Researcher: The site centres on a loop glycine, whose lack of a side chain leaves the target's backbone open to a binder. The target is a bacterial reactive intermediate/imine deaminase: MKKITASSTAPAPAGTYSSGIVHGGFLFLAGQGPFDADGTMLCGSFAEQVRRTFANLEAVANAAGTSMSNAVRIGVYLNDMADWPEFNEVSKECLSEPYPARTAIQADLSGFLVEIDAIVALDGGN

The starting design is a helical minibinder of 86 residues: VDPMVLEKFRYFLNGFRVFVAEERARGLPEPDVREAERLLRALEELLARGEAAPASEEREIRREIKALQKEVNRFARRVAKAREAQ

Predicted structure:
């Protein structure tokens, strides 16, 4: 059975996708950017955008009964690959060891600096 | 221009408006206030051009949007970094 999970504290989906889908003991998170729940983009430093993006993922994970501490994979999309070293440093604040498997690539984002998606293990298998 | 592109650009513009208002409240230096105002005007003008443009101009308008967003992001990152160093 598939579950669709949404959070009122993260931005609502802006298209034909779900913020998260639970299947097979995992939560599959749609990509999040540095946006508020009302859709306002956080304009600021790269670190600030990374933190907001992880906070949005955490909100959806919490709504599904898990947390980003259970992330097993993340996809990282950087507007500029020069930000890769700073991403590594800031993400330590937002992730727990063991760190998830990762792919990081450069992508032409629509005016923001970072987007992240994730696969998260469900807490306790419930 | 594609309505989805313009909608995302409006979100970007609104985010920069909020950023500028917040930084001014924190005492943004006058040269940076002038630059922020220039960037805001440029964003508003480009949005209006995108709303009015014939299809033949869409590629150029998209390129201008990306270039202006890059310029705005450079400005915002510099200002935010200077604030964090205080």
């Amino acid at each position: 059975m598939k579950k669709i999970t949404a959070s009122s504290t993260a931005p609502a989906p802006a298209g034909t996708y779900s913020s998260g889908i639970v299947h097979g003991g995992f939560l599959f998170l749609a990509g999040q950017g540095p946006f508020d729940a009302d859709g306002t983009m956080l304009c600021g430093s790269f670190a600030e955008q990374v933190r907001r993006t992880f906070a949005n993922l955490e909100a959806v994970a919490n709504a599904a009964g898990t947390s980003m501490s259970n992330a097993v994979r993340i996809g990282v999309y950087l507007n500029d690959m020069a930000d890769w070293p700073e991403f590594n440093e800031v993400s330590k604040e937002c992730l727990s060891e063991p760190y998830p498997a990762r792919t990081a690539i450069q992508a032409d984002l629509s005016g923001f600096l970072v987007e992240i998606d994730a696969i998260v293990a469900l807490d306790g298998g419930n | 221009v594609d309505p989805m592109v313009l909608e995302k650009f409006r979100y970007f513009l609104n985010g920069f408006r909020v950023f500028v208002a917040e930084e001014r409240a924190r005492g943004l230096p006058e040269p940076d206030v002038r630059e922020a105002e220039r960037l805001l005007r440029a964003l508003e003008e480009l949005l209006a051009r995108g709303e009015a443009a014939p299809a033949s101009e869409e590629r150029e308008i998209r390129r201008e949007i990306k270039a202006l967003q890059k310029e705005v992001n450079r400005f915002a990152r510099r200002v935010a970094k200077a604030r964090e160093a205080q």

How do they meet?

Modeller: All the structures and binding effects here come from prediction, with no laboratory measurement behind them. On the binder's first helix, Phe12 rests against the target's Met41 and that glycine, Gly111, while Phe19 covers Cys43 and Gly44. On its third helix, Asn73 hydrogen-bonds to the Gly111 backbone, and Lys66, Arg77 and Arg83 pair with the target's Asp108, Asp83 and Glu48, respectively.

Researcher: The first round is Glu30Pro/Gln69His. Glu30, in the second helix, has no lasting target contact, and Gln69, in the third, leans on Gly111. Is predicted binding up, down or flat?

Modeller: Up, so this becomes the parent sequence, the one we build on. His69 lies against both Ser110 and Gly111 and hydrogen-bonds to the glycine's backbone. Its flat, polar ring plausibly suits this exposed loop. Pro30 stays clear of the target, though it could contribute indirectly.

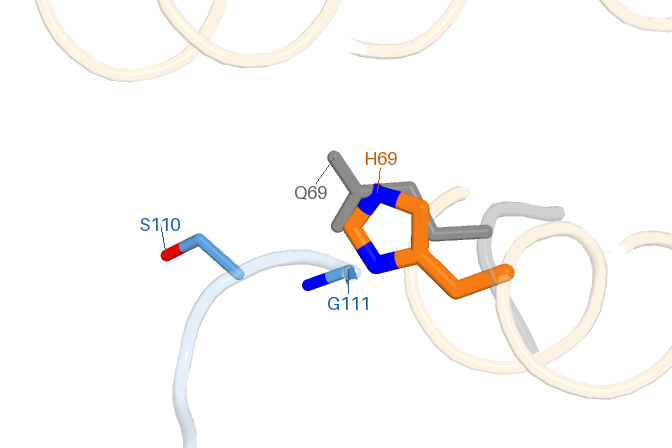
Gln69His beside the target's Ser110 and Gly111, with the old side chain gray, the new one orange and target residues blue. Each close-up shows one of several predicted models, with close polar atoms joined by dashes; some don't hold up in repeat predictions, and the text doesn't count them.

Researcher: Next is Tyr11Ile/Arg26Ala, both in the first helix. Tyr11 grazes Gly39 and Met41, and Arg26 makes no regular contact. Is that a predicted upgrade over the parent sequence?

Modeller: Yes, a large one, and both substitutions carry forward. Ile11 only brushes Phe35, Gly39 and Met41, and Ala26 remains off the interface, but the binder's Lys8 now meets Ser110. The helix may seat better, although these contacts hardly explain so large a gain.

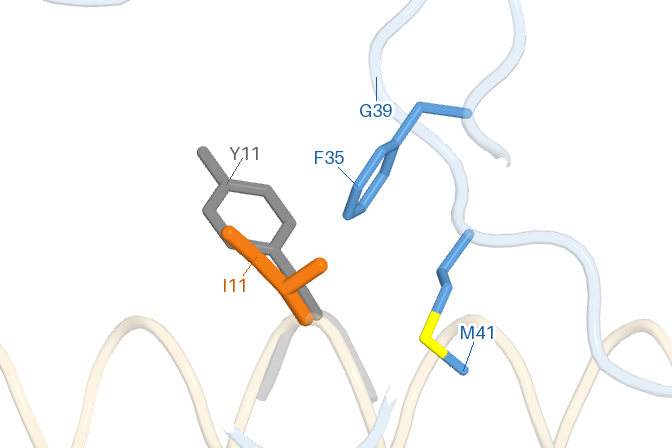
Tyr11Ile with the target's Phe35, Gly39 and Met41.

Researcher: Phe12Trp/Asn73Asp changes the ring on Met41 and Gly111, and the amide that bonds to Gly111 and touches Leu113. Is it an upgrade?

Modeller: No, a large predicted downgrade. Trp12 keeps both contacts and adds a hydrogen bond to the Gly111 backbone, but Asp73 loses its own and scarcely reaches Leu113. Lys8 also leaves Ser110. Aspartate cannot donate a hydrogen bond as asparagine does, which may matter, as may tryptophan's bulk.

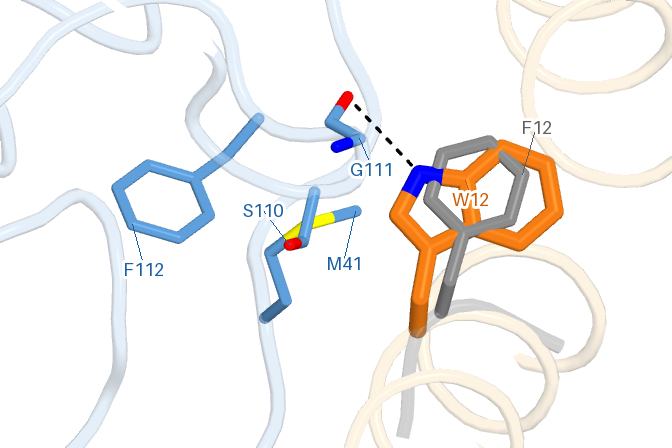
Phe12Trp with the target's Met41, Ser110, Gly111 and Phe112.

Researcher: In the parent sequence, His69 covers Ser110 and Gly111, while Arg77 bridges to both Asp83 and Glu86 and rests on Leu113. Which way does predicted affinity move with His69Met/Arg77Ser?

Modeller: Downward. Met69 keeps both loop contacts, but Ser77 just skims Gly44 and Ser45. Losing the salt bridges and the Leu113 contact is the likelier cause.

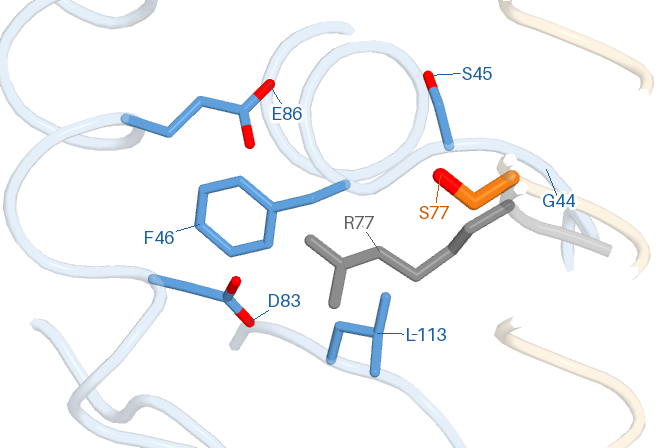
Arg77Ser with target residues including Asp83, Glu86 and Leu113.

Researcher: Phe16Ile/Phe19Ile replaces two first-helix rings, both lying on Cys43, with Phe19 also on Gly44. Up, down or flat?

Modeller: Sharply down in the prediction, with no reliable placement of the binder. Broad rings may cover this stretch of loop better than branched isoleucines, but neither position is tested alone.

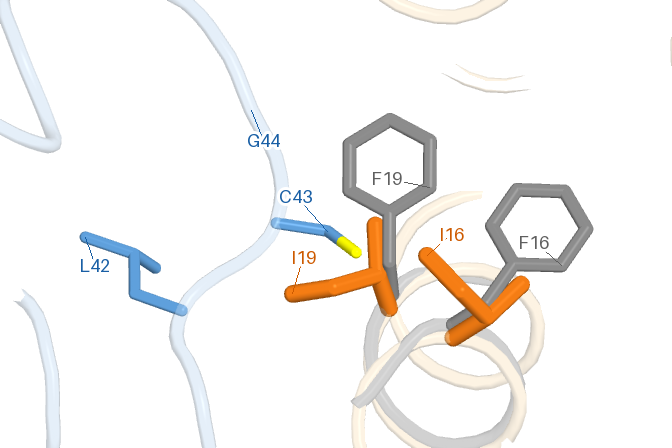
Phe16Ile/Phe19Ile overlaid on the earlier design's pose, near the target's Leu42, Cys43 and Gly44.

Researcher: Now Ile11Leu/Glu84Lys. Ile11 lightly touches Phe35, Gly39 and Met41, and Glu84, late in the third helix, sits near the target's similarly charged Glu48. Does this improve on the parent sequence?

Modeller: No, it is predicted to bind far worse. Leu11 misses Phe35, Lys8 loses Ser110, and Lys84 lands near the target's Arg51. The charge reversal seems to exchange one repulsion for another.

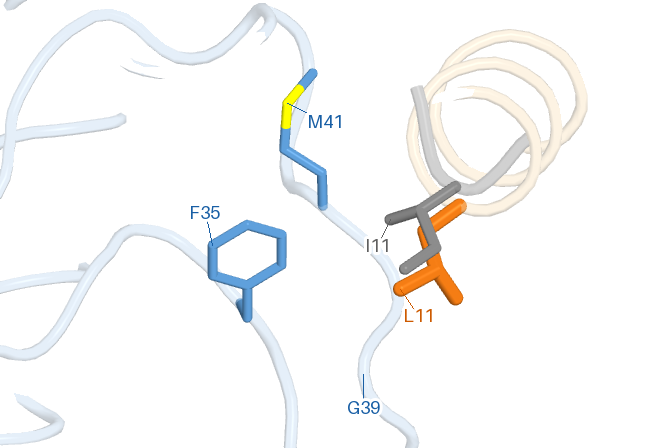
Ile11Leu with the target's Phe35, Gly39 and Met41.

Researcher: Phe12Ile/Glu84Asn alters the ring on Met41 and Gly111 and neutralizes the acid near Glu48. An upgrade?

Modeller: No, a steep predicted downgrade, and the binder's position becomes uncertain. Isoleucine may fit poorly where the flat ring lay, though Asn84 could share the blame.

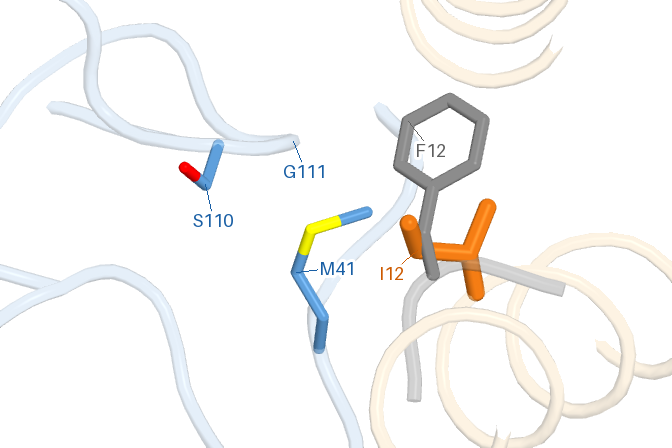
Phe12Ile with the target's Met41, Ser110 and Gly111.

Researcher: Phe12Ser/Arg77Lys changes that same ring, along with the arginine spanning Asp83, Glu86 and Leu113. Where does modelled affinity go?

Modeller: Downward. Ser12 keeps Met41 but loses Gly111, and Asn73 loses its backbone hydrogen bond. Lys77 holds Asp83 and Leu113 but not Glu86, probably because its single amine spans two acids less readily than arginine's broad tip.

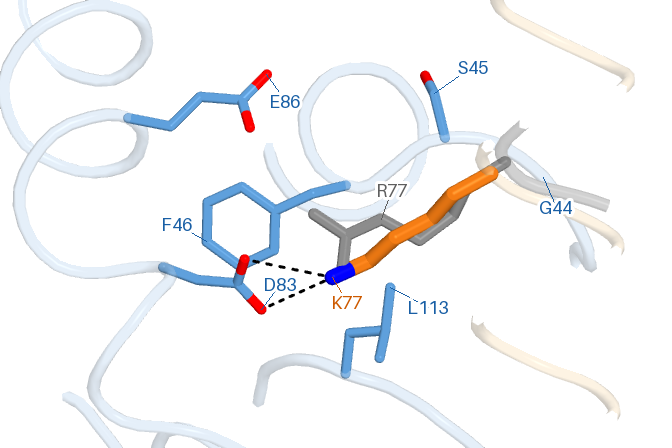
Arg77Lys with target residues including Asp83, Glu86 and Leu113.

Researcher: In Phe12Ile/Ala76Gln, Phe12 again starts on Met41 and Gly111, and Ala76, in the third helix, just reaches Gly44. Is binding up, down or flat?

Modeller: The prediction is far down, without a trustworthy pose. Ile12 has now done this with two different partners, which casts suspicion on it. Size alone is no explanation, since the variant with the smaller serine fell less.

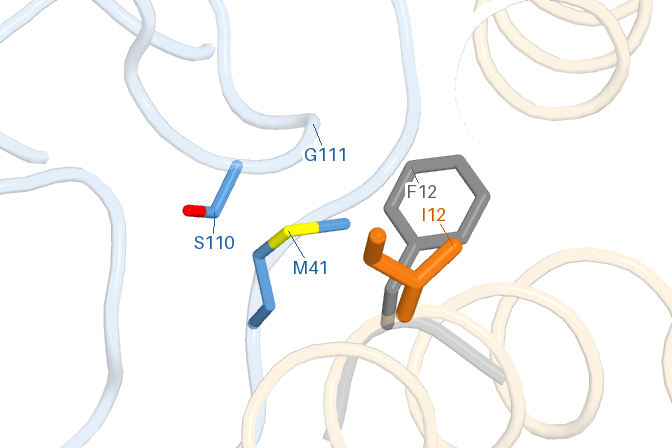
Phe12Ile overlaid on the earlier design's pose, with the target's Met41, Ser110 and Gly111.

Researcher: Ile11Arg/Ala80Lys adds two positive charges. Ile11 brushes Phe35, Gly39 and Met41, and Ala80, in the third helix, nestles against Gly44 and Ser45. Is it an upgrade over the parent sequence?

Modeller: No, a large predicted downgrade. Lys80 keeps those contacts and gains a salt bridge to Glu48, and Glu84 no longer sits near that acid. However, Arg11 misses Phe35 and Lys8 leaves Ser110, just as with Leu11. Isoleucine may help position the first helix in a way the new bridge cannot make up for.

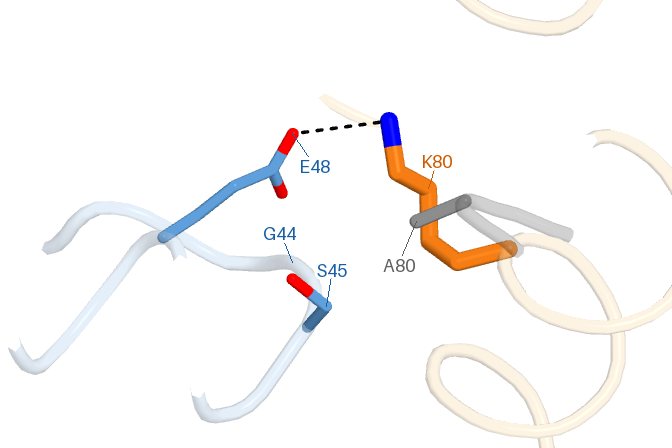
Ala80Lys with the target's Gly44, Ser45 and Glu48.

Researcher: Phe12Tyr/Phe16Trp keeps aromatic rings over Met41 and Gly111, and over Cys43. Is that an upgrade?

Modeller: No, a major downgrade in predicted binding. Tyr12 retains both contacts, while Trp16 makes only glancing contact with Cys43. Being aromatic is apparently not enough, and either the hydroxyl or the larger ring may disturb the fit.

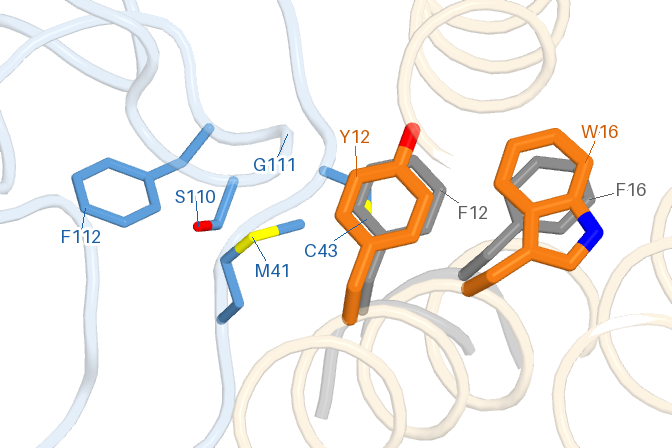
Phe12Tyr/Phe16Trp with target residues including Met41, Cys43 and Gly111.

Researcher: Phe19 lies on Cys43 and Gly44, and Ala80 on Gly44 and Ser45. Which direction does affinity take with Phe19Val/Ala80Val?

Modeller: Steeply downward in the prediction, with no dependable binding pose. Valine could be too short at 19 or too bulky at 80, and it favors helices less than either original residue.

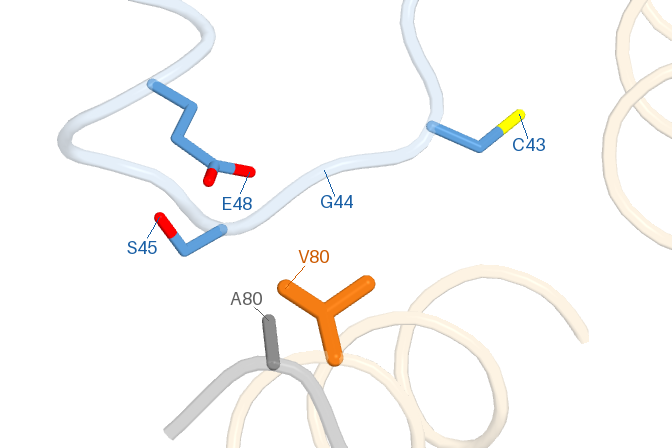
Ala80Val with the target's Cys43, Gly44, Ser45 and Glu48.

Researcher: His69Gln/Arg77Gln restores the original glutamine where histidine covers Ser110 and Gly111, and replaces the arginine on Asp83, Glu86 and Leu113. Up, down or flat?

Modeller: Predicted binding is down. Gln69 touches only Gly111. Gln77 hydrogen-bonds to the Phe46 backbone, which seems a poor exchange for two salt bridges and the leucine contact.

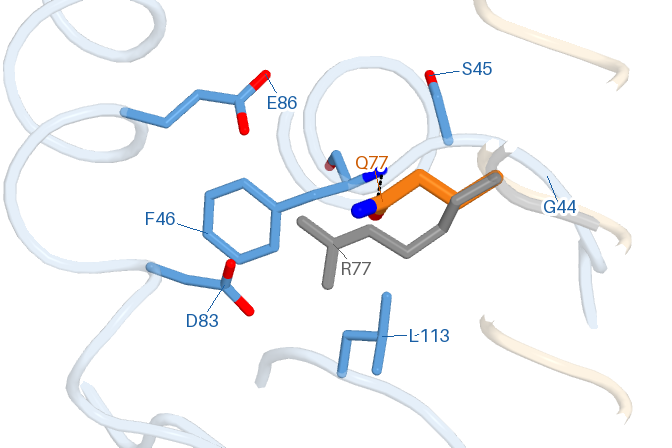
Arg77Gln with target residues including Phe46, Asp83, Glu86 and Leu113.

Researcher: Arg77Ala/Glu84Ile removes both the arginine's bridges to Asp83 and Glu86 and the negative charge beside Glu48. Does it beat the parent sequence?

Modeller: No, it is a predicted downgrade. Ala77 only grazes Ser45, Ile84 has no lasting contact, and Ala80 slips off Ser45. Any relief from repulsion appears too small to offset losing the arginine.

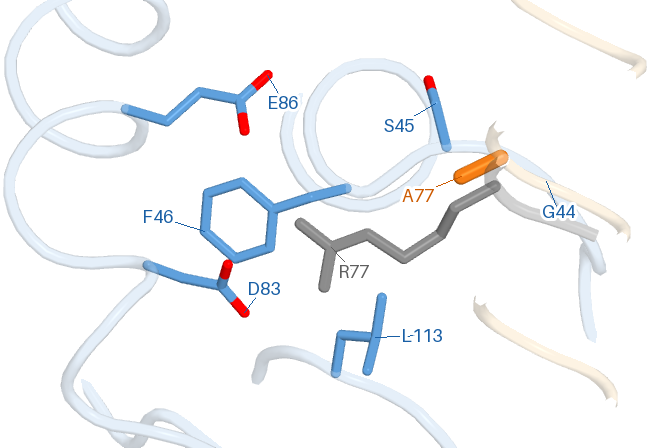
Arg77Ala with target residues including Ser45, Asp83, Glu86 and Leu113.

Researcher: Phe12Leu/Glu84Lys puts leucine in place of the ring on Met41 and Gly111, and reverses the charge near Glu48. An upgrade?

Modeller: No, a severe predicted downgrade, and the binder cannot be placed with confidence. Leucine may share isoleucine's poor fit, but Lys84 also appeared in an earlier large drop, so either could be responsible.

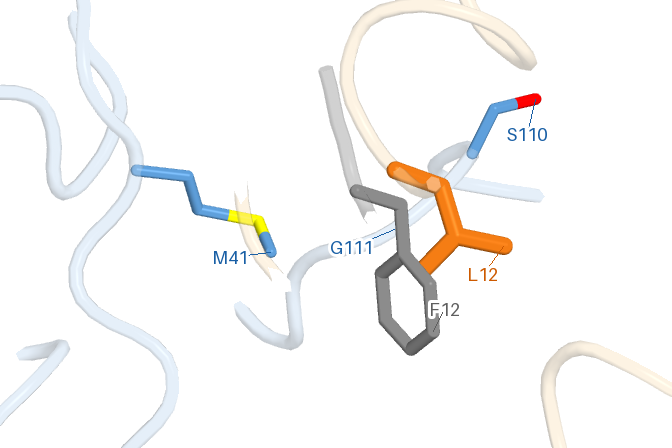
Phe12Leu with the target's Met41, Ser110 and Gly111.

Researcher: His69 covers Ser110 and Gly111, while Asn73 bonds to the Gly111 backbone and touches Leu113. Which way does affinity move with His69Asn/Asn73Gln?

Modeller: Downward, as modelled. Gln73 preserves both interactions and Glu84 gains a hydrogen bond to Ser45, but Asn69 loses Ser110. That loss, or the longer amide at 73, may account for the decline.

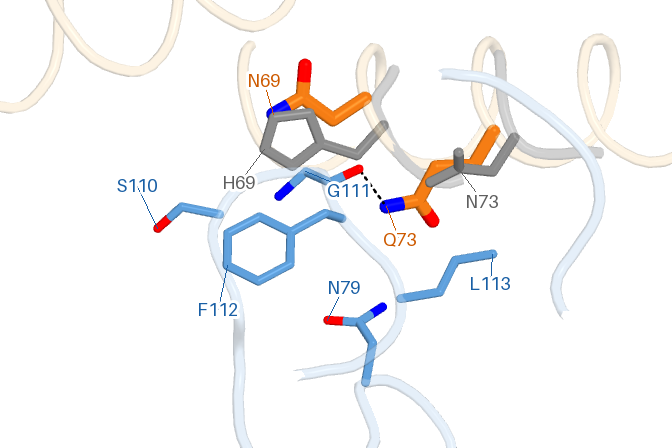
His69Asn/Asn73Gln with target residues including Ser110, Gly111 and Leu113.

Researcher: Which design comes out best?

Modeller: The parent sequence from round two, carrying Tyr11Ile/Arg26Ala/Glu30Pro/Gln69His. It has a confidently modelled interface and is predicted to bind far better than the start: VDPMVLEKFRIFLNGFRVFVAEERAAGLPPPDVREAERLLRALEELLARGEAAPASEEREIRREIKALHKEVNRFARRVAKAREAQ

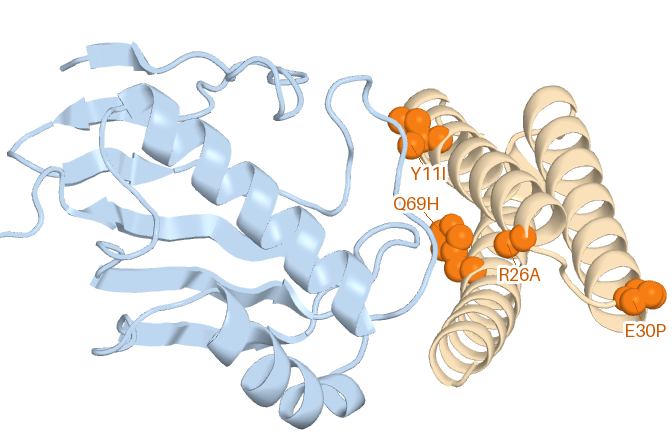
The final complex, with the target pale blue, the binder pale orange and side chains that differ from the start as orange spheres.

Researcher: So what does this target want from a binder?

Modeller: Every round paired two substitutions, so individual preferences are inferences. On the first helix, the predictions favor phenylalanines at 12, 16 and 19, covering the target's Met41, Gly111, Cys43 and Gly44. They also favor isoleucine at 11, which accompanies the contact between Lys8 and Ser110.

On the third helix, they favor histidine at 69 against Ser110 and Gly111, asparagine at 73 for the Gly111 backbone, and arginine at 77 to reach Asp83, Glu86 and Leu113 together. Alanine suits position 80 beside Gly44 and Ser45, and Lys66 pairs with Asp108, though it was never varied.

They argue against swapping the phenylalanines for aliphatic side chains or larger rings, placing an acid at 73, or giving up Arg77. Even Glu84 is best left beside Glu48 on this evidence, since no variant replacing it improved and a lysine there can meet the target's Arg51.